User: The target is a MuDR transposase domain-containing protein from Pooideae grasses, and the binder is a 64-residue minibinder.

Target: MEDQLEGEEKQWGYDSSDEDYSYDEDSDGHMVRRKSQYPRYNNDSEIPHFALTMVFRSKNQLVKALKKYGIVTKKSIVFLKSESNRVRAKCGWPGCPWLIYGAKTSRTSRFQIITFNDEHHCAQNRENRLVTAKVIAERYEHFILANPMWKIESMKATVLQDMFADVSTSKCKHAKKLVMDKLRAGMKNE

Starting design: HETEEEAEAREIRDMAIDDLLQEFSEARQSAIRALEKLGNYELVAAYIGQMEAILRLLRKAISQ

This is the structural model for those sequences.
């Protein structure tokens, strides 16, 4: 009866039988059950959505959501704090006001968004710190091995087109070195 | 006597205020660096915009 699964997301279909309730204490000290007033994060969304007061099952869920958000929206998300009881993240673009702070409250082990500014003042981030030499090496390993004469300029253009990141010559050289070092290490383990 | 719920709400508000004050200080220092070391007025303006956003969030947090 209570489960009205009507043509929507999976949030009704998975249904733990107690997901929408919290407990409160009235003026007489009695515990009363009432429906939760806080939105819950939709873990199945293709684009993570955040809102002030939103509840996450755990720190790990919040951190994974923020990383997914940065990848999907092509924003540089920087973690200022990532501790057992708090997470602080902001957009890494200089002067961008986007920020999000989550904390574990004293009443539950769940995390809740307690500060959120959803406004970006930045271009799509082409200086993405998540695109490291290691990431480049892993993504293009086979191409680097098959094309030893691949020019750095072409490599930079490919990374920009594929990953929306403007990477330095030094980073590209480092990625090629990582691939070649891996190859040499494999040849020595005979 | 303060209820558990009232204490939790106060703790949340205090954490948000402390966080925002720290972010304001960092944005201010970044603006100073952008002016003094880089001479980059466009970047200074961006950090000022960030400080404005932080102030709005502070007012919201205090008024709760």
């Amino acid at each position: 009866m209570e489960d009205q699964l009507e043509g929507e997301e999976k949030q009704w279909g998975y249904d733990s039988s107690d997901e929408d309730y919290s407990y409160d204490e009235d003026s007489d000290g009695h515990m009363v059950r009432r429906k939760s007033q806080y939105p819950r994060y939709n873990n199945d969304s293709e684009i993570p959505h955040f809102a002030l007061t939103m509840v996450f099952r755990s720190k790990n869920q919040l951190v994974k959501a923020l990383k997914k958000y940065g990848i999907v929206t092509k924003k540089s998300i920087v973690f200022l704090k990532s501790e057992s009881n708090r997470v602080r993240a902001k957009c890494g673009w200089p002067g961008c006001p986007w920020l999000i702070y989550g904390a574990k409250t004293s009443r539950t082990s769940r995390f809740q968004i307690i500060t959120f500014n959803d406004e970006h003042h930045c271009a799509q981030n082409r200086e993405n710190r998540l695109v490291t030499a290691k990431v480049i090496a892993e993504r293009y390993e086979h191409f680097i091995l098959a094309n030893p004469m691949w020019k750095i300029e072409s490599m930079k253009a490919t990374v920009l087109q594929d990953m929306f990141a403007d990477v330095s010559t030094s980073k590209c050289k480092h990625a090629k070195k990582l691939v070649m070092d891996k190859l040499r290490a494999g040849m020595k383990n005979e | 006597h303060e209820t558990e719920e009232e204490a939790e709400a106060r703790e949340i508000r205090d954490m948000a205020i402390d966080d925002l004050l720290q972010e304001f200080s960092e944005a201010r220092q970044s603006a100073i660096r952008a002016l003094e070391k880089l001479g980059n007025y466009e970047l200074v303006a961006a950090y000022i915009g960030q400080m404005e956003a932080i102030l709005r969030l502070l007012r919201k947090a205090i008024s709760q």

How does this design sit on the target?

Expert: It has two helices, but the predictions give it no reliable position on the target. All structures and effects on binding discussed here are inferred by computation, not observed in experiments. Each variant is compared with the parent sequence, meaning the best design so far, and every mutation is in the binder.

User: What do Glu11Thr, Ala16Ser and Glu23Gln in helix 1 do alongside Gln50Leu in helix 2?

Expert: This variant underperforms in silico and is dropped. It removes two negative charges and makes position 50 hydrophobic, but neither version docks reliably, so contacts cannot explain the result.

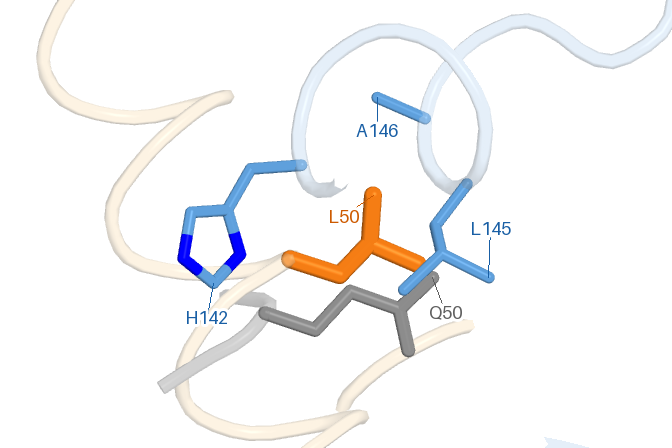
Gln50Leu near target His142, Leu145 and Ala146, with the parent overlaid on the variant's pose, the old side chain gray, the new one orange and target residues blue. Each close-up shows one of several predicted models, with close polar atoms joined by dashes; the text counts only contacts that most of the models share.

User: How about Asp19Lys, Leu20Phe and Ala53Gly?

Expert: They are expected to reduce affinity, so the parent stays. Helix 1 receives a charge reversal and an aromatic ring, while glycine may loosen helix 2. The binder's placement remains uncertain.

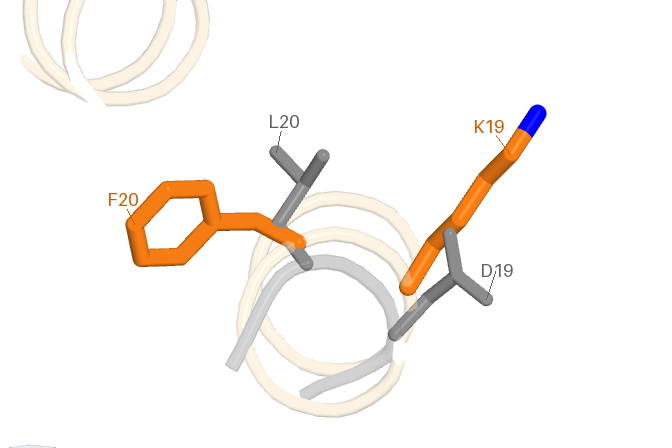
Asp19Lys and Leu20Phe, with the parent overlaid on the variant's pose.

User: And Glu5Arg, Met15Tyr and Gln50Val?

Expert: The combination underperforms in silico and is set aside. It adds positive charge and bulk to helix 1 and puts valine, a modest helix former, in helix 2. There is no dependable interface to interpret.

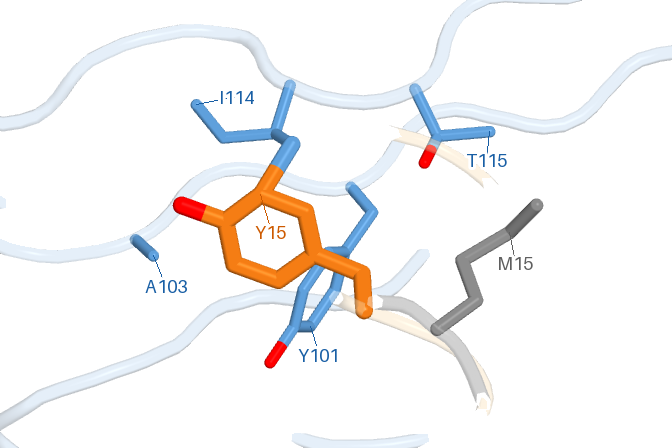
Met15Tyr near target Tyr101, Ala103, Ile114 and Thr115, with the parent overlaid.

User: What does Arg56Tyr do alone?

Expert: It is expected to reduce affinity and is not kept. An aromatic ring replaces a flexible, positive side chain on helix 2, with no trustworthy contacts to show why that matters.

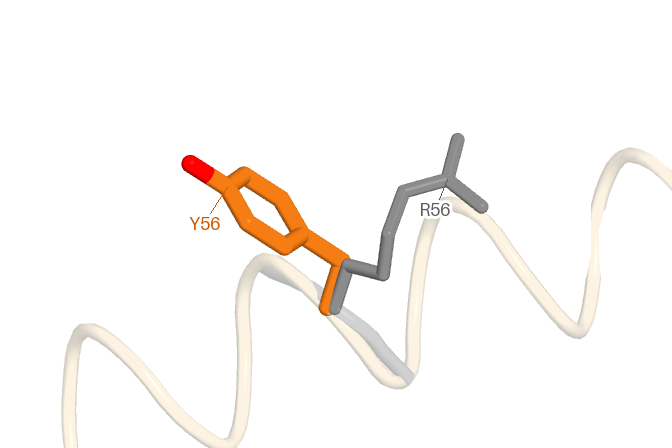
Arg56Tyr, with the parent overlaid on the variant's pose.

User: What about Asp18Glu?

Expert: Predicted affinity is essentially unchanged, and the parent stays. This helix 1 side chain keeps its charge and grows by one carbon, and the binder still lacks a settled position.

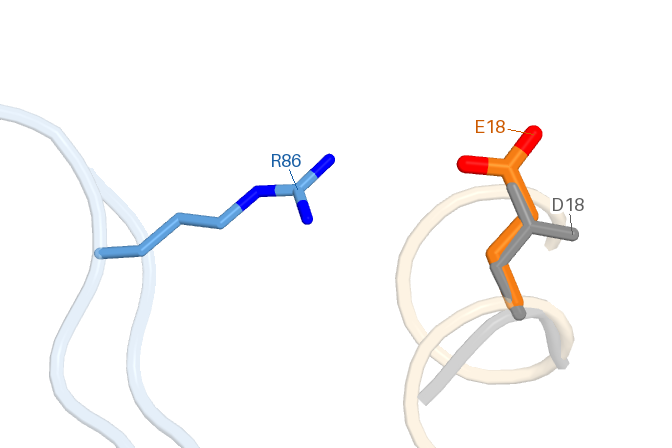
Asp18Glu near target Arg86.

User: How do Leu43Ala, Tyr47Leu and Gln50Asn fare?

Expert: They underperform in silico and are discarded. All three shrink side chains on helix 2, which might cost packing, though the docking is too uncertain to tell.

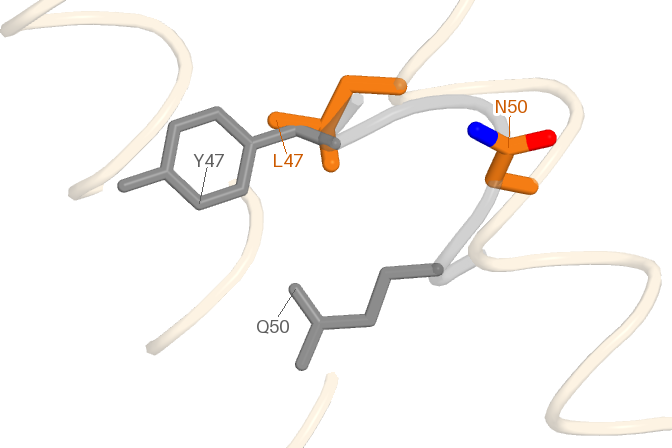
Gln50Asn and Tyr47Leu, with the parent overlaid on the variant's pose.

User: What happens with Ile12Arg?

Expert: Reduced affinity is expected, so isoleucine stays. This helix 1 position may prefer a hydrophobic side chain to a charged one, but no reliable pose supports that inference.

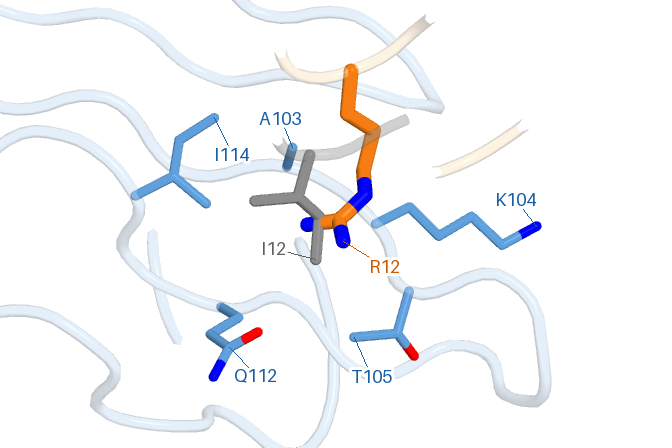
Ile12Arg near target Ala103, Lys104, Thr105, Gln112 and Ile114.

User: And Glu8Leu, Leu20Phe, Gln22Phe and Gln50Tyr?

Expert: This variant underperforms in silico and is dropped. It adds hydrophobic and aromatic surface across both helices without settling the binder on a site, so the cause is unclear.

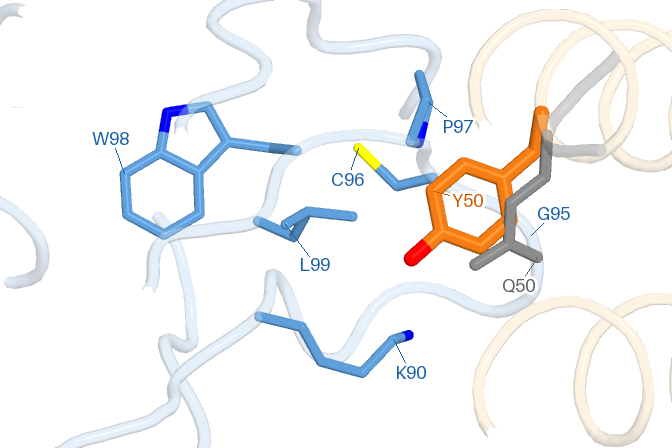
Gln50Tyr near target Lys90, Gly95, Cys96, Pro97, Trp98 and Leu99.

User: What comes of His1Asn, Asp19His and Lys60Glu?

Expert: Together they are expected to enhance affinity greatly, and the variant becomes the parent sequence. The binder now takes a well-defined position. Its His19, on helix 1, rests against target strand residues Arg88 and Tyr101 and hydrogen-bonds to target Thr115. Unlike aspartate, histidine offers a flat ring for packing as well as hydrogen-bonding atoms, which plausibly suits this patch.

Binder Asn1, in the terminal loop, and Glu60, on helix 2, make no lasting target contact. His19 is the most visible explanation, but the three mutations arrive together and none can take sole credit.

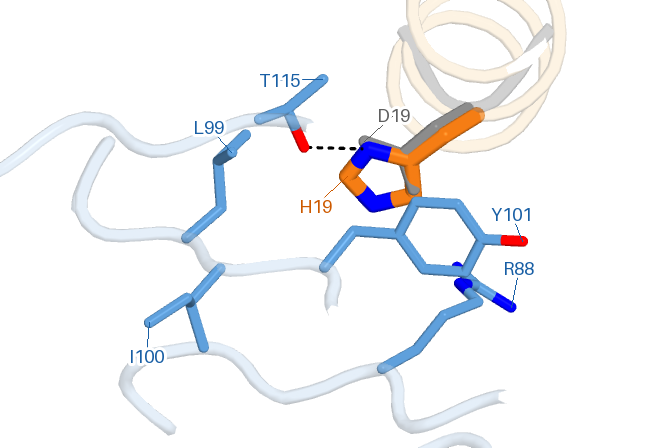
Asp19His near target Arg88, Leu99, Tyr101 and Thr115, with the parent overlaid.

User: What does Ala53Ser do?

Expert: It outperforms the parent in silico and is carried forward. Alanine on helix 2 only grazes target Pro97 and Asn117, whereas serine hydrogen-bonds to Asn117. That small polar addition appears to be worthwhile even though binder Leu57 loses its packing against target Leu99.

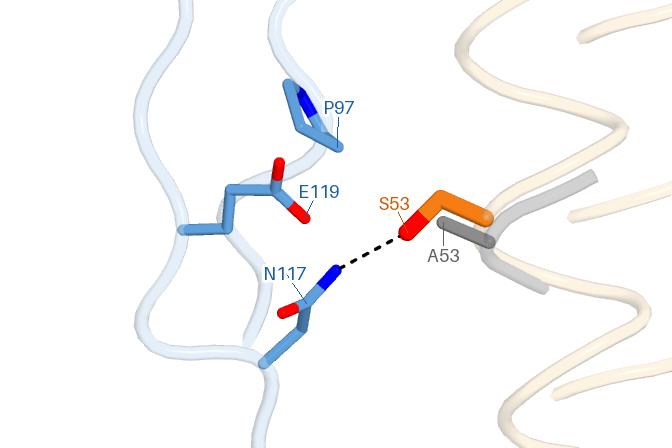
Ala53Ser near target Pro97, Asn117 and Glu119.

User: How about Ile32Val, Val44Ala and Ala45Glu?

Expert: The variant performs about level with the parent in silico and is not adopted. Position 32 on helix 1 and positions 44 and 45 on helix 2 hold no steady contact before or after, which may explain why smaller side chains and an extra charge are tolerated.

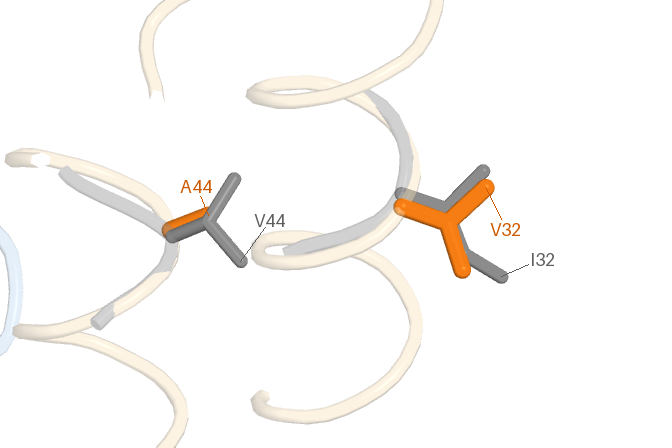
Ile32Val and Val44Ala on the binder.

User: And Ser30Asp?

Expert: No appreciable change in affinity is expected, so the parent stays. The mutation adds a negative charge to helix 1, but neither side chain consistently reaches the target.

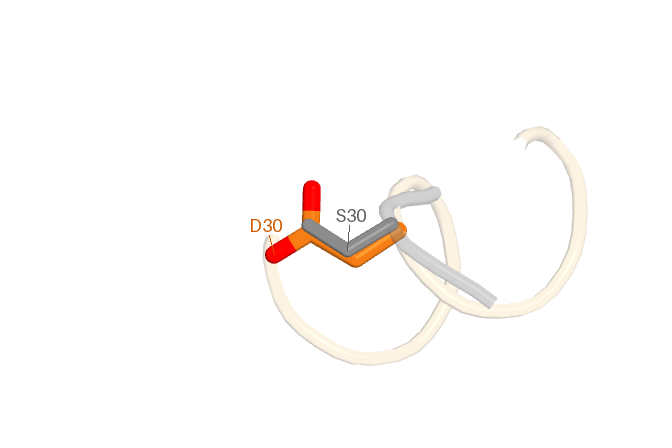
Ser30Asp on the binder.

User: What about Leu21Met?

Expert: It roughly ties with the parent in silico and is left out. One hydrophobic residue replaces another on helix 1, and neither engages the target persistently.

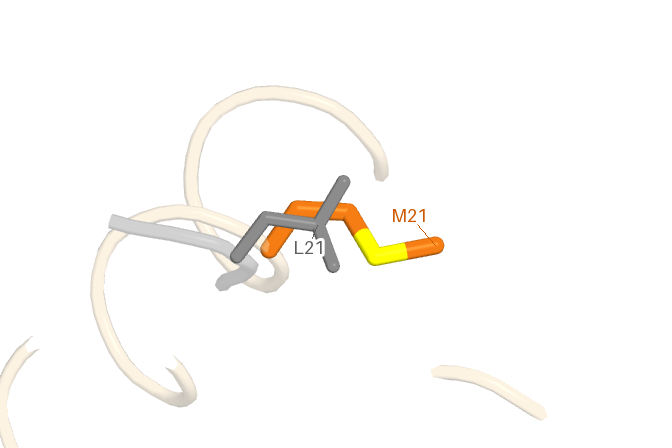
Leu21Met on the binder.

User: How do Glu4Gln, Glu8Leu and His19Leu fare?

Expert: They are expected to reduce affinity sharply and are rejected. All lie on helix 1. Binder Glu4 forms a salt bridge with target Arg107, which neutral glutamine merely brushes. Binder Leu8 still packs against target Tyr38 and Arg107 and adds Thr105, but loses glutamate's hydrogen bond to Tyr38. Binder Leu19 lies against target Tyr101 and Ile114, giving up histidine's contact with Arg88 and its packing and hydrogen bond with Thr115.

Elsewhere, binder Glu23 gains a salt bridge to target Lys90, while binder Ile12 leaves target Thr105. The new contacts seem a poor substitute for the lost polar ones, though each mutation's share is unknown.

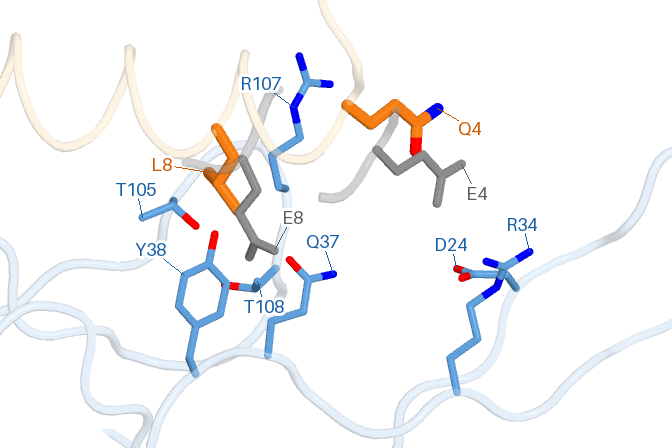
Glu8Leu and Glu4Gln near target Arg34, Gln37, Tyr38, Thr105 and Arg107.

User: What happens with Ser53Phe?

Expert: It underperforms in silico, so serine stays. The ring on helix 2 packs against target Pro97, Glu119 and His121, but the hydrogen bond to target Asn117 disappears. Since serine also outperforms alanine, this spot seems to favor a small polar group over hydrophobic contact.

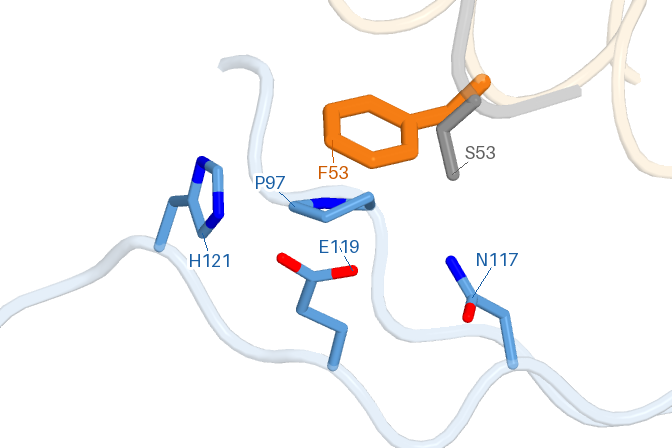
Ser53Phe near target Pro97, Asn117, Glu119 and His121.

User: And Asp18Glu, Ser30Asp, Ile32Thr and Tyr41Pro?

Expert: This set is expected to enhance affinity and becomes the parent sequence. The contacts do not explain why: none of the four positions steadily touches the target, and binder Ile12 loses its packing against target Thr105.

The first three lie on helix 1, and Asp18Glu and Ser30Asp each make little difference alone in earlier parents. Binder Pro41 sits at the start of helix 2, where proline is often tolerated. An effect on the binder's fold or overall charge is possible, but no mutation is isolated as the cause.

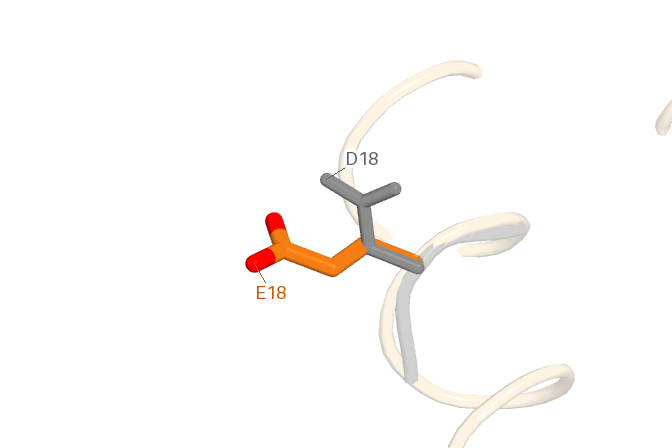
Asp18Glu on the binder.

User: What do Glu5Leu, His19Thr, Glu23Trp and Glu26Trp do?

Expert: They underperform by a wide margin in silico and are discarded. In the parent's helix 1, Glu23 and Glu26 both form salt bridges with target Arg88, and Glu23 also lies against target Leu99. Binder His19 engages target Arg88, Tyr101 and Thr115, while binder Glu5 only skims target Arg34 and Gln37.

The variant no longer docks reliably. Tryptophan cannot pair with arginine by charge, and threonine lacks histidine's ring and reach, so dismantling the cluster around target Arg88 is a likely cause.

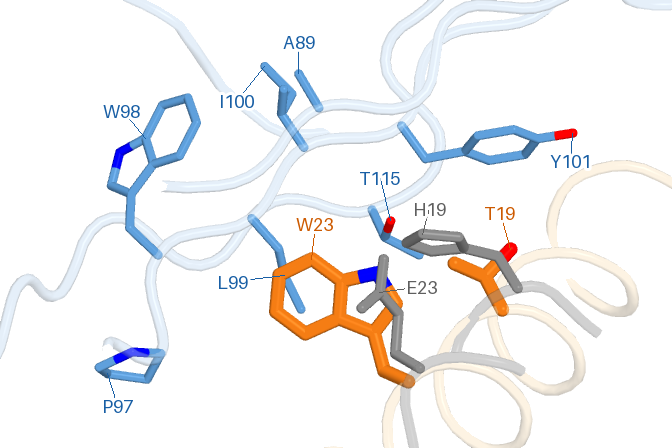
Glu23Trp and His19Thr near target Pro97, Leu99, Tyr101 and Thr115, with the variant overlaid on the parent's pose.

User: How about Glu26Tyr, Ala46Gly and Glu60Lys?

Expert: A large reduction in affinity is expected, and the parent stays. Binder Tyr26, on helix 1, packs against target Arg88 but forfeits the salt bridge, and binder His19 and Gln22 also lose their packing on that arginine. On helix 2, Ala46 lightly touches target Pro94 and Gly95, while glycine brushes only Gly95 and may weaken the helix. Binder position 60 has no lasting contact either way, though its charge reversal could matter at a distance.

New packing appears between binder Glu5, Ile12 and Ala16 and target Gln37, Tyr38 and Ile114, respectively, but apparently does not compensate. The weakened hold on target Arg88 is again a plausible reason, with the individual mutations unresolved.

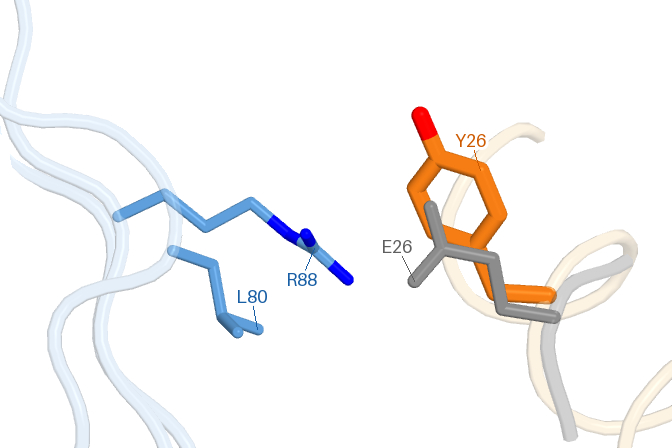
Glu26Tyr near target Leu80 and Arg88.

User: Which design comes out best overall?

Expert: It is the one carrying His1Asn, Asp18Glu, Asp19His, Ser30Asp, Ile32Thr, Tyr41Pro, Ala53Ser and Lys60Glu. It far outperforms the starting design in silico and has a confidently predicted interface.

Final design: NETEEEAEAREIRDMAIEHLLQEFSEARQDATRALEKLGNPELVAAYIGQMESILRLLREAISQ

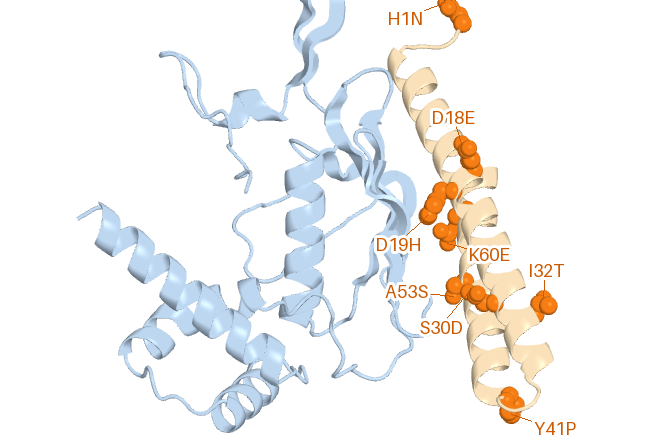
The whole final complex, with the target pale blue, the binder pale orange and side chains that differ from the start as orange spheres.

User: What does this target want from a binder?

Expert: The predictions favor a helix that surrounds target Arg88 with complementary side chains. Binder His19 supplies a ring that packs against target Arg88 and Tyr101 and a hydrogen bond to Thr115. Binder Glu23 and Glu26 supply negative charges for salt bridges to the arginine, and Gln22 packs against it.

Near the start of that helix, they favor more acidic residues. Binder Glu4 and Glu8 pair with target Arg107, while binder Glu8 and Glu11 hydrogen-bond to target Tyr38 and Ser106, respectively. Hydrophobic side chains add packing, with binder Ile12 and Met15 on target Ile114 and binder Leu20 on target Thr115.

On helix 2, binder Tyr47 lays its ring against target Pro94 and Gly95, Gln50 hydrogen-bonds to the backbone of target Cys96, and Leu57 meets target Asn117. Serine is favored over alanine or phenylalanine at position 53, although its hydrogen bond is not among the final model's main contacts.

The predictions argue against bulk at position 53 and against trading His19 or the salt-bridging glutamates for hydrophobic side chains, though the latter evidence comes from combined mutations. They favor keeping matched charges and hydrogen bonds even where a replacement offers new packing.